Target: an ankyrin repeat domain-containing protein from Clytia hemisphaerica (the sequence may be a single domain of it).
Target sequence: MRNVTLNDGTTLSFDDVWKILEEKKFAKFEEIFHQKPNIVNSLRDGGIGWTLLMWAVYKDRFDVFVHLMNYPHDFSLVDNVGWNVLHFVGYKGKVRHLEKFDQQTIEKLIDGRDIWNNTPLHYAARWNNHDVIRWLLAKGADPQLKNKDGQRPDEHDECDGVTKEIIRSFRSS
Starting binder, a nanobody, numbered like the target by simple position along the chain: QVQLVESGGALVQPGGSLRLSCAASGFTISDAVVRWYRQAPGKEREWVAGMTLFQGYTSYEDSVKGRFTISRDDARNTVYLQMNSLKPEDTAVYYCNVDDIDDYWGQGTQVTVSS
The structures here are computed, not measured, and so is every verdict on binding, which rests on how a structure prediction model scored the interface.

Can you please tell me, is the variant with two mutations, Gln55 to Lys in CDR2 and Asp99 to Leu in CDR3, better, worse, or the same as the starting design for binding the target?

Result: Worse, by a large predicted margin, so the starting design remains the working design. There, the binder's Gln55 hydrogen-bonds to the target's Asp79 and packs against Val81 and Trp83, while Asp99 pairs its charge with Lys59 and rests on Trp55. The variant is not placed reliably, so its new contacts are unknown. One likely factor is that leucine has no charge to offer Lys59, but the trial cannot separate the two mutations.

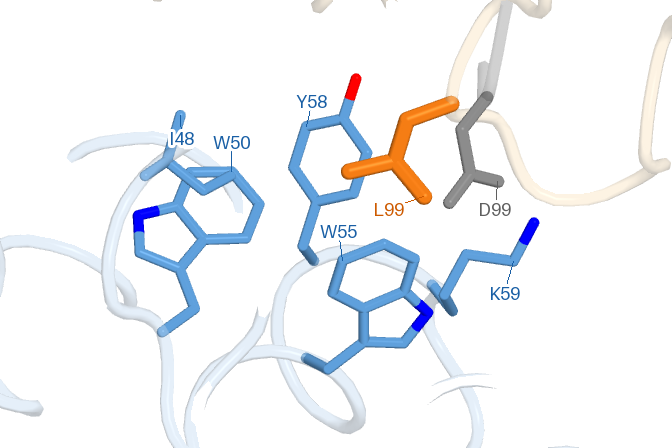
Close-up of Asp99 to Leu, with the old side chain in gray, the new one in orange and the target's Ile48, Trp50, Trp55, Tyr58 and Lys59 in blue. Throughout, dashed lines are the polar contacts of just the one model drawn; the text goes by what most predictions agree on, which may be fewer bonds.

Hey, Arg35 to Lys in CDR1 together with Phe54 to Leu in CDR2: good idea or bad idea for binding?

Result: Bad idea; predicted binding drops sharply, and the working design is unchanged. In it, the binder's Arg35 forms a salt bridge with the target's Asp45, and Phe54 sits among four aromatic residues: Trp50, Tyr58, Trp83 and Tyr91. The model gives no dependable position for either replacement. Lysine keeps the positive charge, whereas leucine is greasy but not aromatic, which may suit that cluster poorly. Which mutation costs more is not resolved.

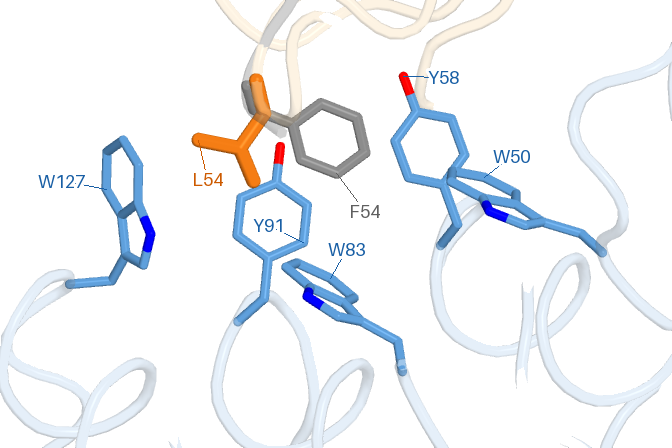
Close-up of Phe54 to Leu, with the target's Trp50, Tyr58, Trp83, Tyr91 and Trp127.

Would you be able to tell me whether Gly50 to Asn, a single mutation in CDR2, damages the interface between this binder and the target?

Result: No, binding likely holds at about the same level. The mutation is not carried forward. Gly50 has no lasting contact with the target, while Asn50 packs against the target's Gly47. Elsewhere, the hydrogen bond from the backbone of the binder's Asp31 to Tyr58 disappears. A small gain and a small loss may roughly cancel.

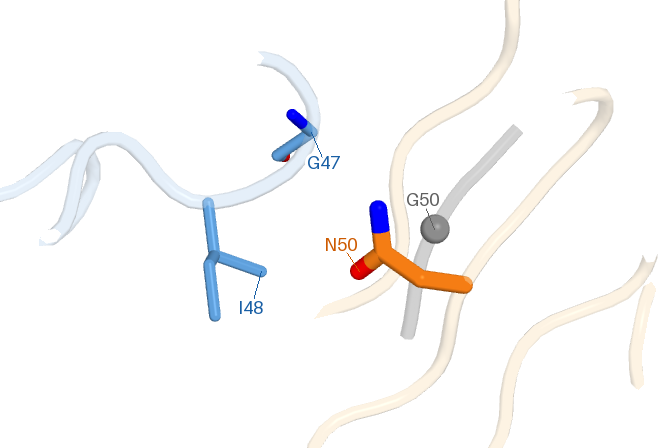
Close-up of Gly50 to Asn, with the target's Gly47 and Ile48.

Is the variant carrying Asp31 to Glu in CDR1 and Tyr57 to Arg in CDR2 better, worse, or the same as the working design for binding the target?

Result: Worse, and the predicted loss is large; neither mutation is kept. In the working design, Asp31 hydrogen-bonds through its backbone to the target's Tyr58, and Tyr57 lies against Asn80 and Val81. No trustworthy pose emerges for the variant. Glutamate preserves the charge at 31, but arginine replaces an aromatic ring with a charged chain, a plausible handicap beside Val81. The pairing leaves the blame unassigned.

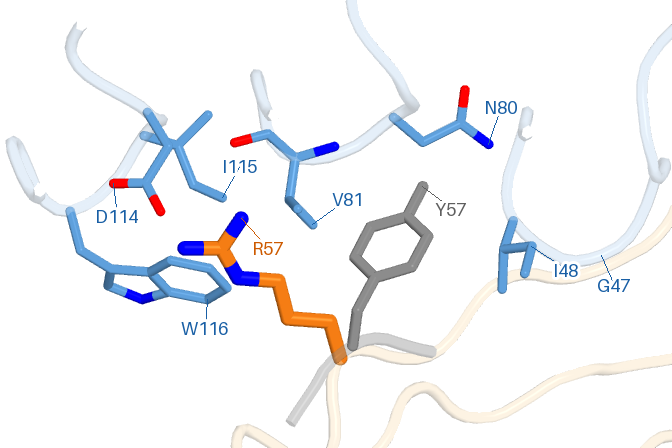
Close-up of Tyr57 to Arg, the variant laid onto the earlier design's pose, with the target's Gly47, Ile48, Asn80, Val81, Asp114, Ile115 and Trp116.

What about Ile101 to Asp plus Asp103 to Gly, both in CDR3: good idea or bad idea for binding?

Result: Neither, really. Predicted binding holds steady, and the working design stays as it is. Ile101 makes only slight contact with the target's Lys59, and Asp103 has no steady partner. After the mutations, neither position holds a steady contact. With so little at stake at either site, a flat result is unsurprising.

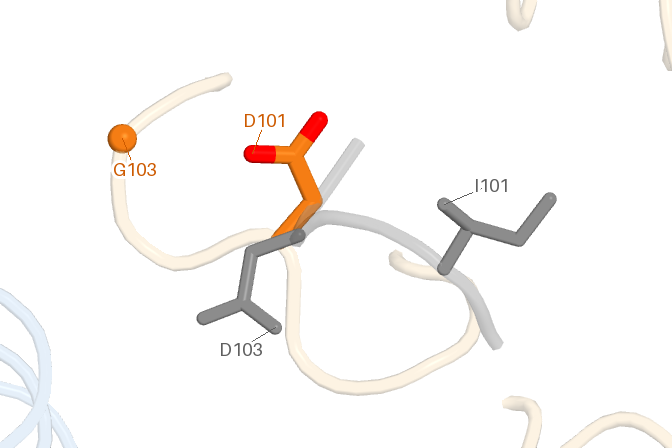
Close-up of Ile101 to Asp and Asp103 to Gly, the old binder laid onto the new pose; no target residue is close enough to be drawn.

Does Thr52 to Val, a lone mutation in CDR2, damage the interface between binder and target?

Result: No, it likely benefits binding, and Val52 joins the working design. Both the old and the new side chain pack against the target's Ile48. Valine is the less polar of the two, so it probably suits that greasy neighbor better. The new model also puts the binder's Asp102 near the target's Asp15, two like charges that should repel, yet the overall prediction still improves. Because the mutation stands alone, the gain belongs to it.

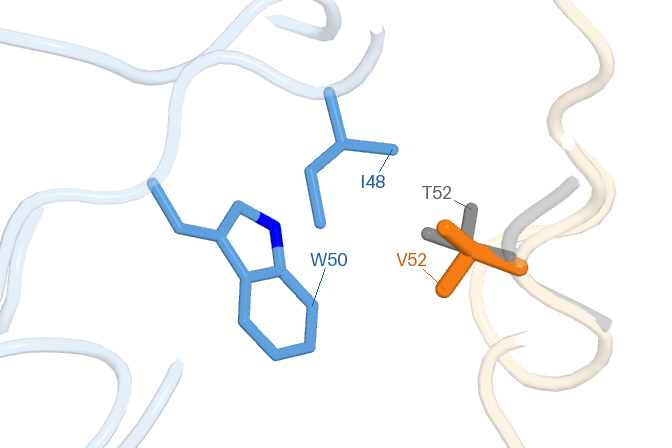
Close-up of Thr52 to Val, with the target's Ile48 and Trp50.

Can you tell me whether the variant with Asp31 to Asn in CDR1 and Asp103 to Ser in CDR3 is better, worse, or the same as the working design for binding the target?

Result: Better, according to the prediction, and both mutations are carried forward. Asn31 keeps the backbone hydrogen bond to the target's Tyr58 and adds one to Tyr91. Ser103 gives up a salt bridge that Asp103 had made with Lys19. Around them, Asp99 gains a backbone hydrogen bond to Tyr58, Asp100 gains a backbone hydrogen bond to Lys59 and a salt bridge with Lys92, and the crowding of Asp102 and Asp15 is relieved. These gains may outweigh the lost salt bridge, though the two mutations' shares are unknown.

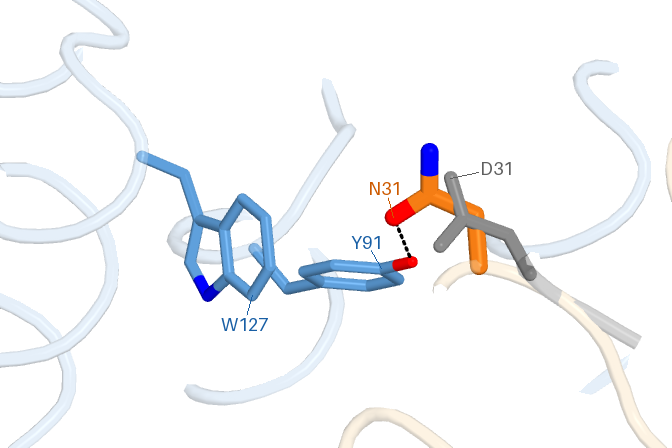
Close-up of Asp31 to Asn, with the target's Tyr91 and Trp127.

Ser59 to Thr in CDR2, with Ser103 to Tyr in CDR3: good idea or bad idea for binding?

Result: Bad idea; binding is predicted to drop, and both serines stay. Ser59 hydrogen-bonds to the backbone of the target's Gly47 and packs on the same residue. Thr59 retains the packing but not the hydrogen bond. Position 103 has no steady contact before or after. The missing hydrogen bond is the clearest candidate for the loss, although a contribution from Tyr103 cannot be excluded.

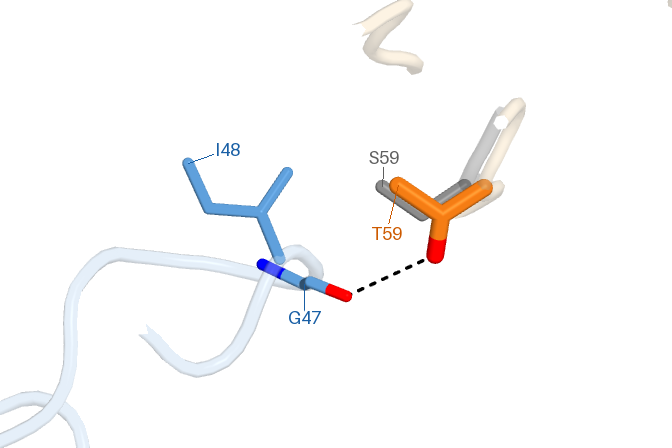
Close-up of Ser59 to Thr, with the target's Gly47 and Ile48.

Would you say that Tyr57 to Trp in CDR2 and Asp99 to Glu in CDR3 damage the interface between this binder and the target?

Result: Yes, binding likely suffers, and badly. The working design keeps Tyr57, which packs on the target's Ile48, Asn80 and Val81 and hydrogen-bonds to Asn80, and Asp99, which pairs with Lys59, touches Trp55 and hydrogen-bonds through its backbone to Tyr58. The variant's pose is too uncertain to read. Both replacements keep the general character, aromatic or acidic, but are larger, so size may be the problem. Neither can be singled out.

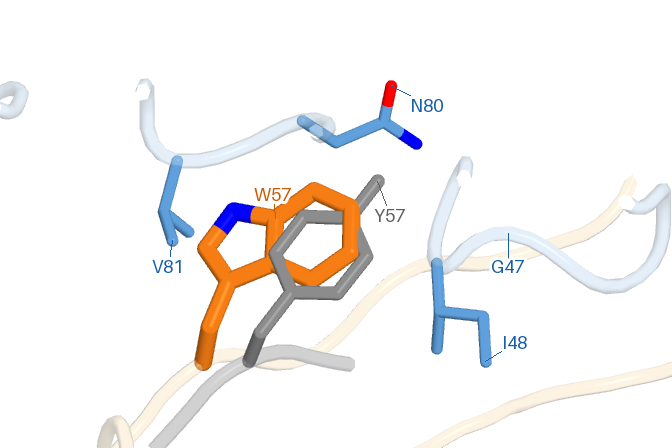
Close-up of Tyr57 to Trp, with the target's Gly47, Ile48, Asn80 and Val81.

Is the variant with Val33 to Asp in CDR1 and Ser103 to Asp in CDR3 better, worse, or the same as the working design for binding the target?

Result: Worse, with a large predicted loss; Val33 and Ser103 remain. Val33 packs against the target's Trp50 and Tyr58 and hydrogen-bonds to Tyr58 through its backbone, whereas Ser103 has no steady contact. The model cannot settle the variant's placement. A charged aspartate is a poor match for aromatic surroundings, which makes position 33 the likelier culprit, especially as earlier working designs carried Asp103. That remains an inference.

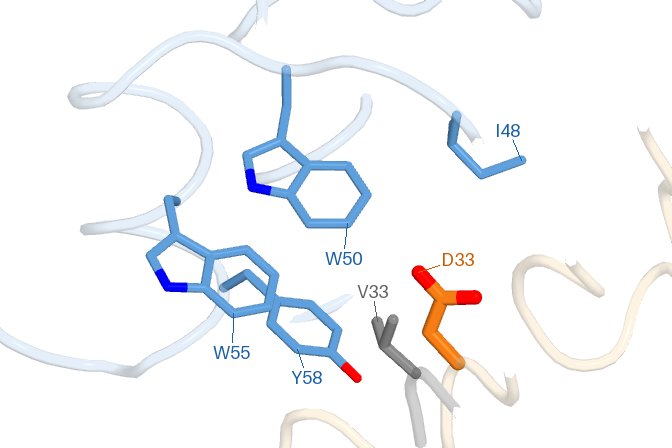
Close-up of Val33 to Asp, with the target's Ile48, Trp50, Trp55 and Tyr58.

Asp99 to Ser and Asp102 to Glu, both in CDR3: good idea or bad idea for binding?

Result: Bad idea; predicted binding falls steeply, and the working design keeps both aspartates. Here the contacts can be followed. Ser99 still packs on the target's Trp55 and keeps the backbone hydrogen bond to Tyr58, but the salt bridge with Lys59 becomes an ordinary hydrogen bond. Residue 102 makes only marginal contact with Lys59 either way. Loss of the charge at 99 is the most visible change and may explain much of the drop.

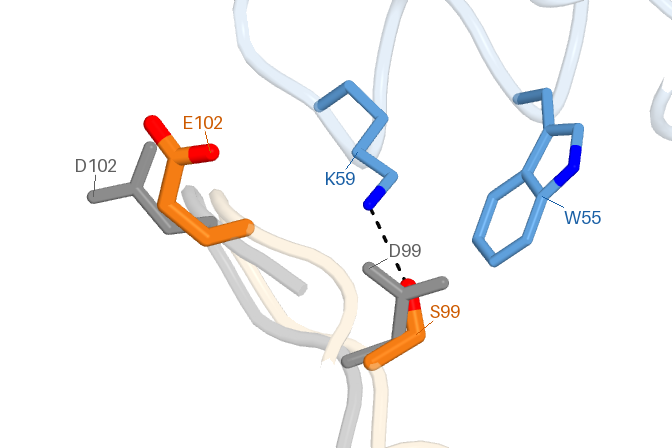
Close-up of Asp99 to Ser and Asp102 to Glu, with the target's Trp55 and Lys59.

Can you tell whether Ile29 to Leu in CDR1 and Gly56 to Asn in CDR2 damage the interface between this binder and the target?

Result: No, they likely benefit binding, and both enter the working design. The contacts do not say why: neither position steadily touches the target before or after the change. Any benefit may be indirect, and how it divides between the two is unknown.

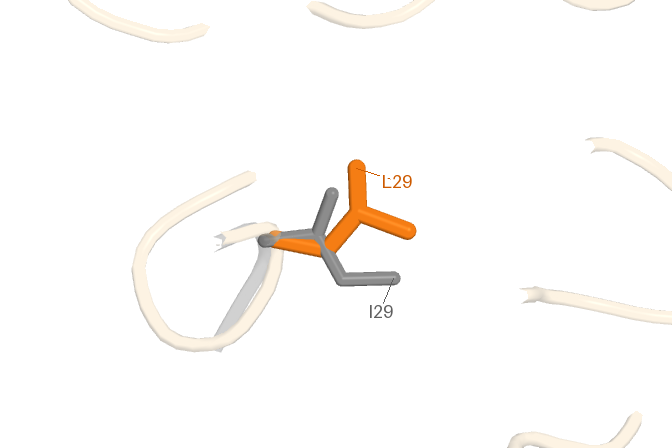
Close-up of Ile29 to Leu; no target residue is close enough to be drawn.

Is the variant with Gln55 to Trp in CDR2 and Asp102 to Tyr in CDR3 better, worse, or the same as the working design for binding the target?

Result: Worse, by a wide predicted margin, so Gln55 and Asp102 stay. Trp55 packs on the target's Val81 and Trp83, as Gln55 does, and adds Trp50 and Trp116. It loses the hydrogen bond to Asp79, however. Nearby, the binder's Asn31 loses its hydrogen bond to Tyr91, and Tyr57 loses both its packing on Ile48 and its hydrogen bond to Asn80. Val33 regains a backbone hydrogen bond to Tyr58. The extra packing apparently does not repay the lost polar contacts. Residue 102 still only grazes Lys59.

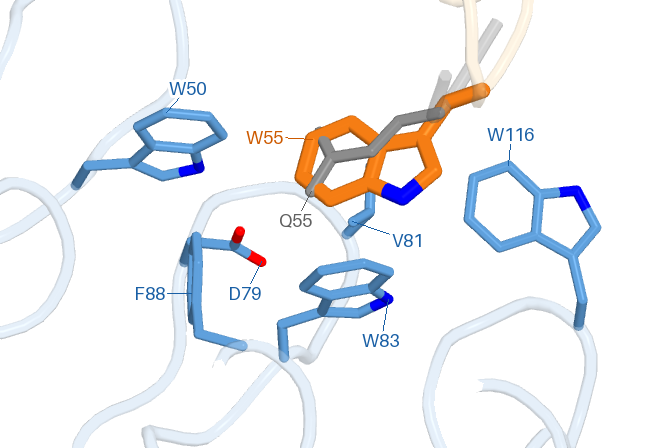
Close-up of Gln55 to Trp, with the target's Trp50, Asp79, Val81, Trp83, Phe88 and Trp116.

Phe54 to Tyr in CDR2, paired with Asp102 to Ser in CDR3: good idea or bad idea for binding?

Result: Bad idea; binding is predicted to drop heavily, and neither mutation is adopted. Phe54 packs among the target's Trp50, Tyr58, Trp83 and Tyr91, while Asp102 has only a glancing contact with Lys59. The variant's arrangement is not predicted with confidence. Tyrosine keeps the ring but adds a polar hydroxyl, which this pocket may not accommodate. Ser102 could also contribute.

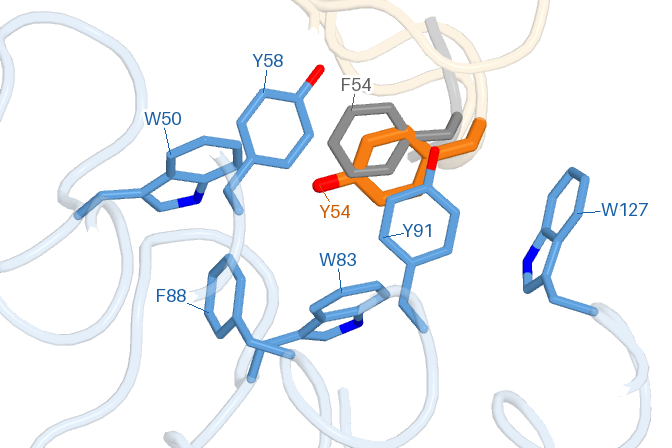
Close-up of Phe54 to Tyr, with the target's Trp50, Tyr58, Trp83, Phe88, Tyr91 and Trp127.

Would you be able to tell me whether Arg35 to Tyr in CDR1 and Ile101 to Tyr in CDR3 damage the interface between this binder and the target?

Result: Yes, binding likely suffers, and the working design is kept. Arg35 loses its salt bridge with the target's Asp45; Tyr35 instead packs on and hydrogen-bonds to the target's Arg44. Tyr101 packs on Asp60 and Lys92 but gives up the backbone hydrogen bond that Ile101 makes to Lys59. The binder's Trp47 gains packing on Gly46 and Asp99 gains a salt bridge with Arg44, while Tyr57 loses Ile48. An uncharged tyrosine cannot replace arginine's pairing with Asp45, a probable part of the cost.

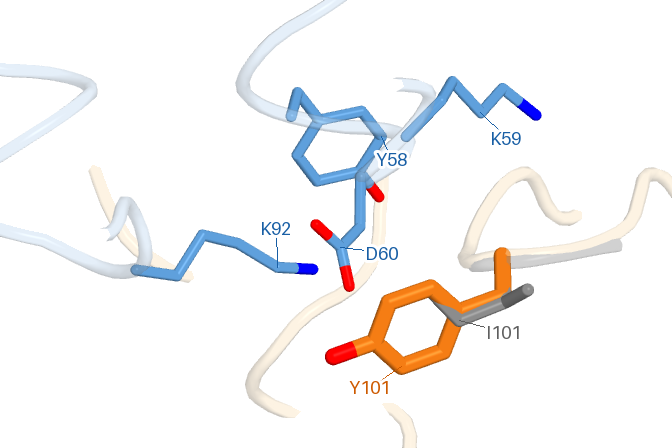
Close-up of Ile101 to Tyr, with the target's Tyr58, Lys59, Asp60 and Lys92.

The overall best is therefore the working design with Ile29 to Leu, Asp31 to Asn, Thr52 to Val, Gly56 to Asn and Asp103 to Ser, predicted to bind far better than the starting design.
Best design: QVQLVESGGALVQPGGSLRLSCAASGFTLSNAVVRWYRQAPGKEREWVAGMVLFQNYTSYEDSVKGRFTISRDDARNTVYLQMNSLKPEDTAVYYCNVDDIDSYWGQGTQVTVSS

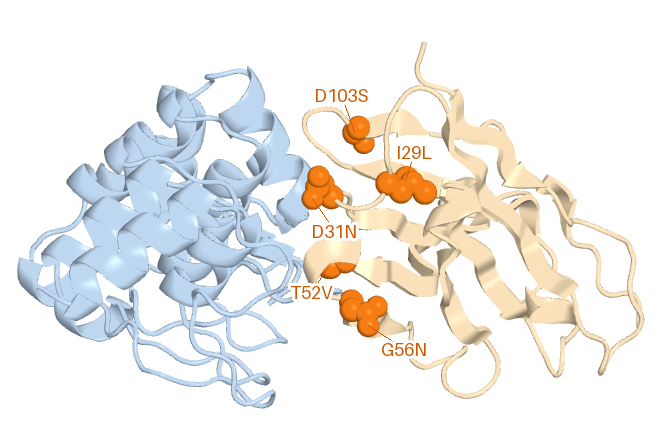
The whole final complex, target pale blue and binder pale orange, with the side chains that differ from the start as orange spheres.

What does this target want from a binder? The predictions favor greasy and aromatic side chains in the middle, with matched polar and charged groups around them. Phe54 fills an aromatic pocket, and both leucine and tyrosine there came with large losses. Val33 should stay nonpolar, and valine at 52 is the one gain traced to a single mutation. Tyr57 seems to need its own ring and hydrogen bond, since arginine and tryptophan both accompanied steep drops.

For charge, Asp99 answers Lys59, and leucine, glutamate and serine all fared badly there. Arg35 answers Asp45; lysine and tyrosine were no substitute in their pairings. Gln55 serves Asp79 better than lysine or tryptophan did, Ser59 suits the Gly47 backbone, and Asn31 reaches Tyr91. Most of these lessons come from paired mutations, so they are leanings, not proofs. Best avoided are charge in the aromatic center, bulk that displaces hydrogen bonds, and loss of the charge partners. Positions 29, 56 and 103 have no steady contact in the final model, so their value is harder to explain.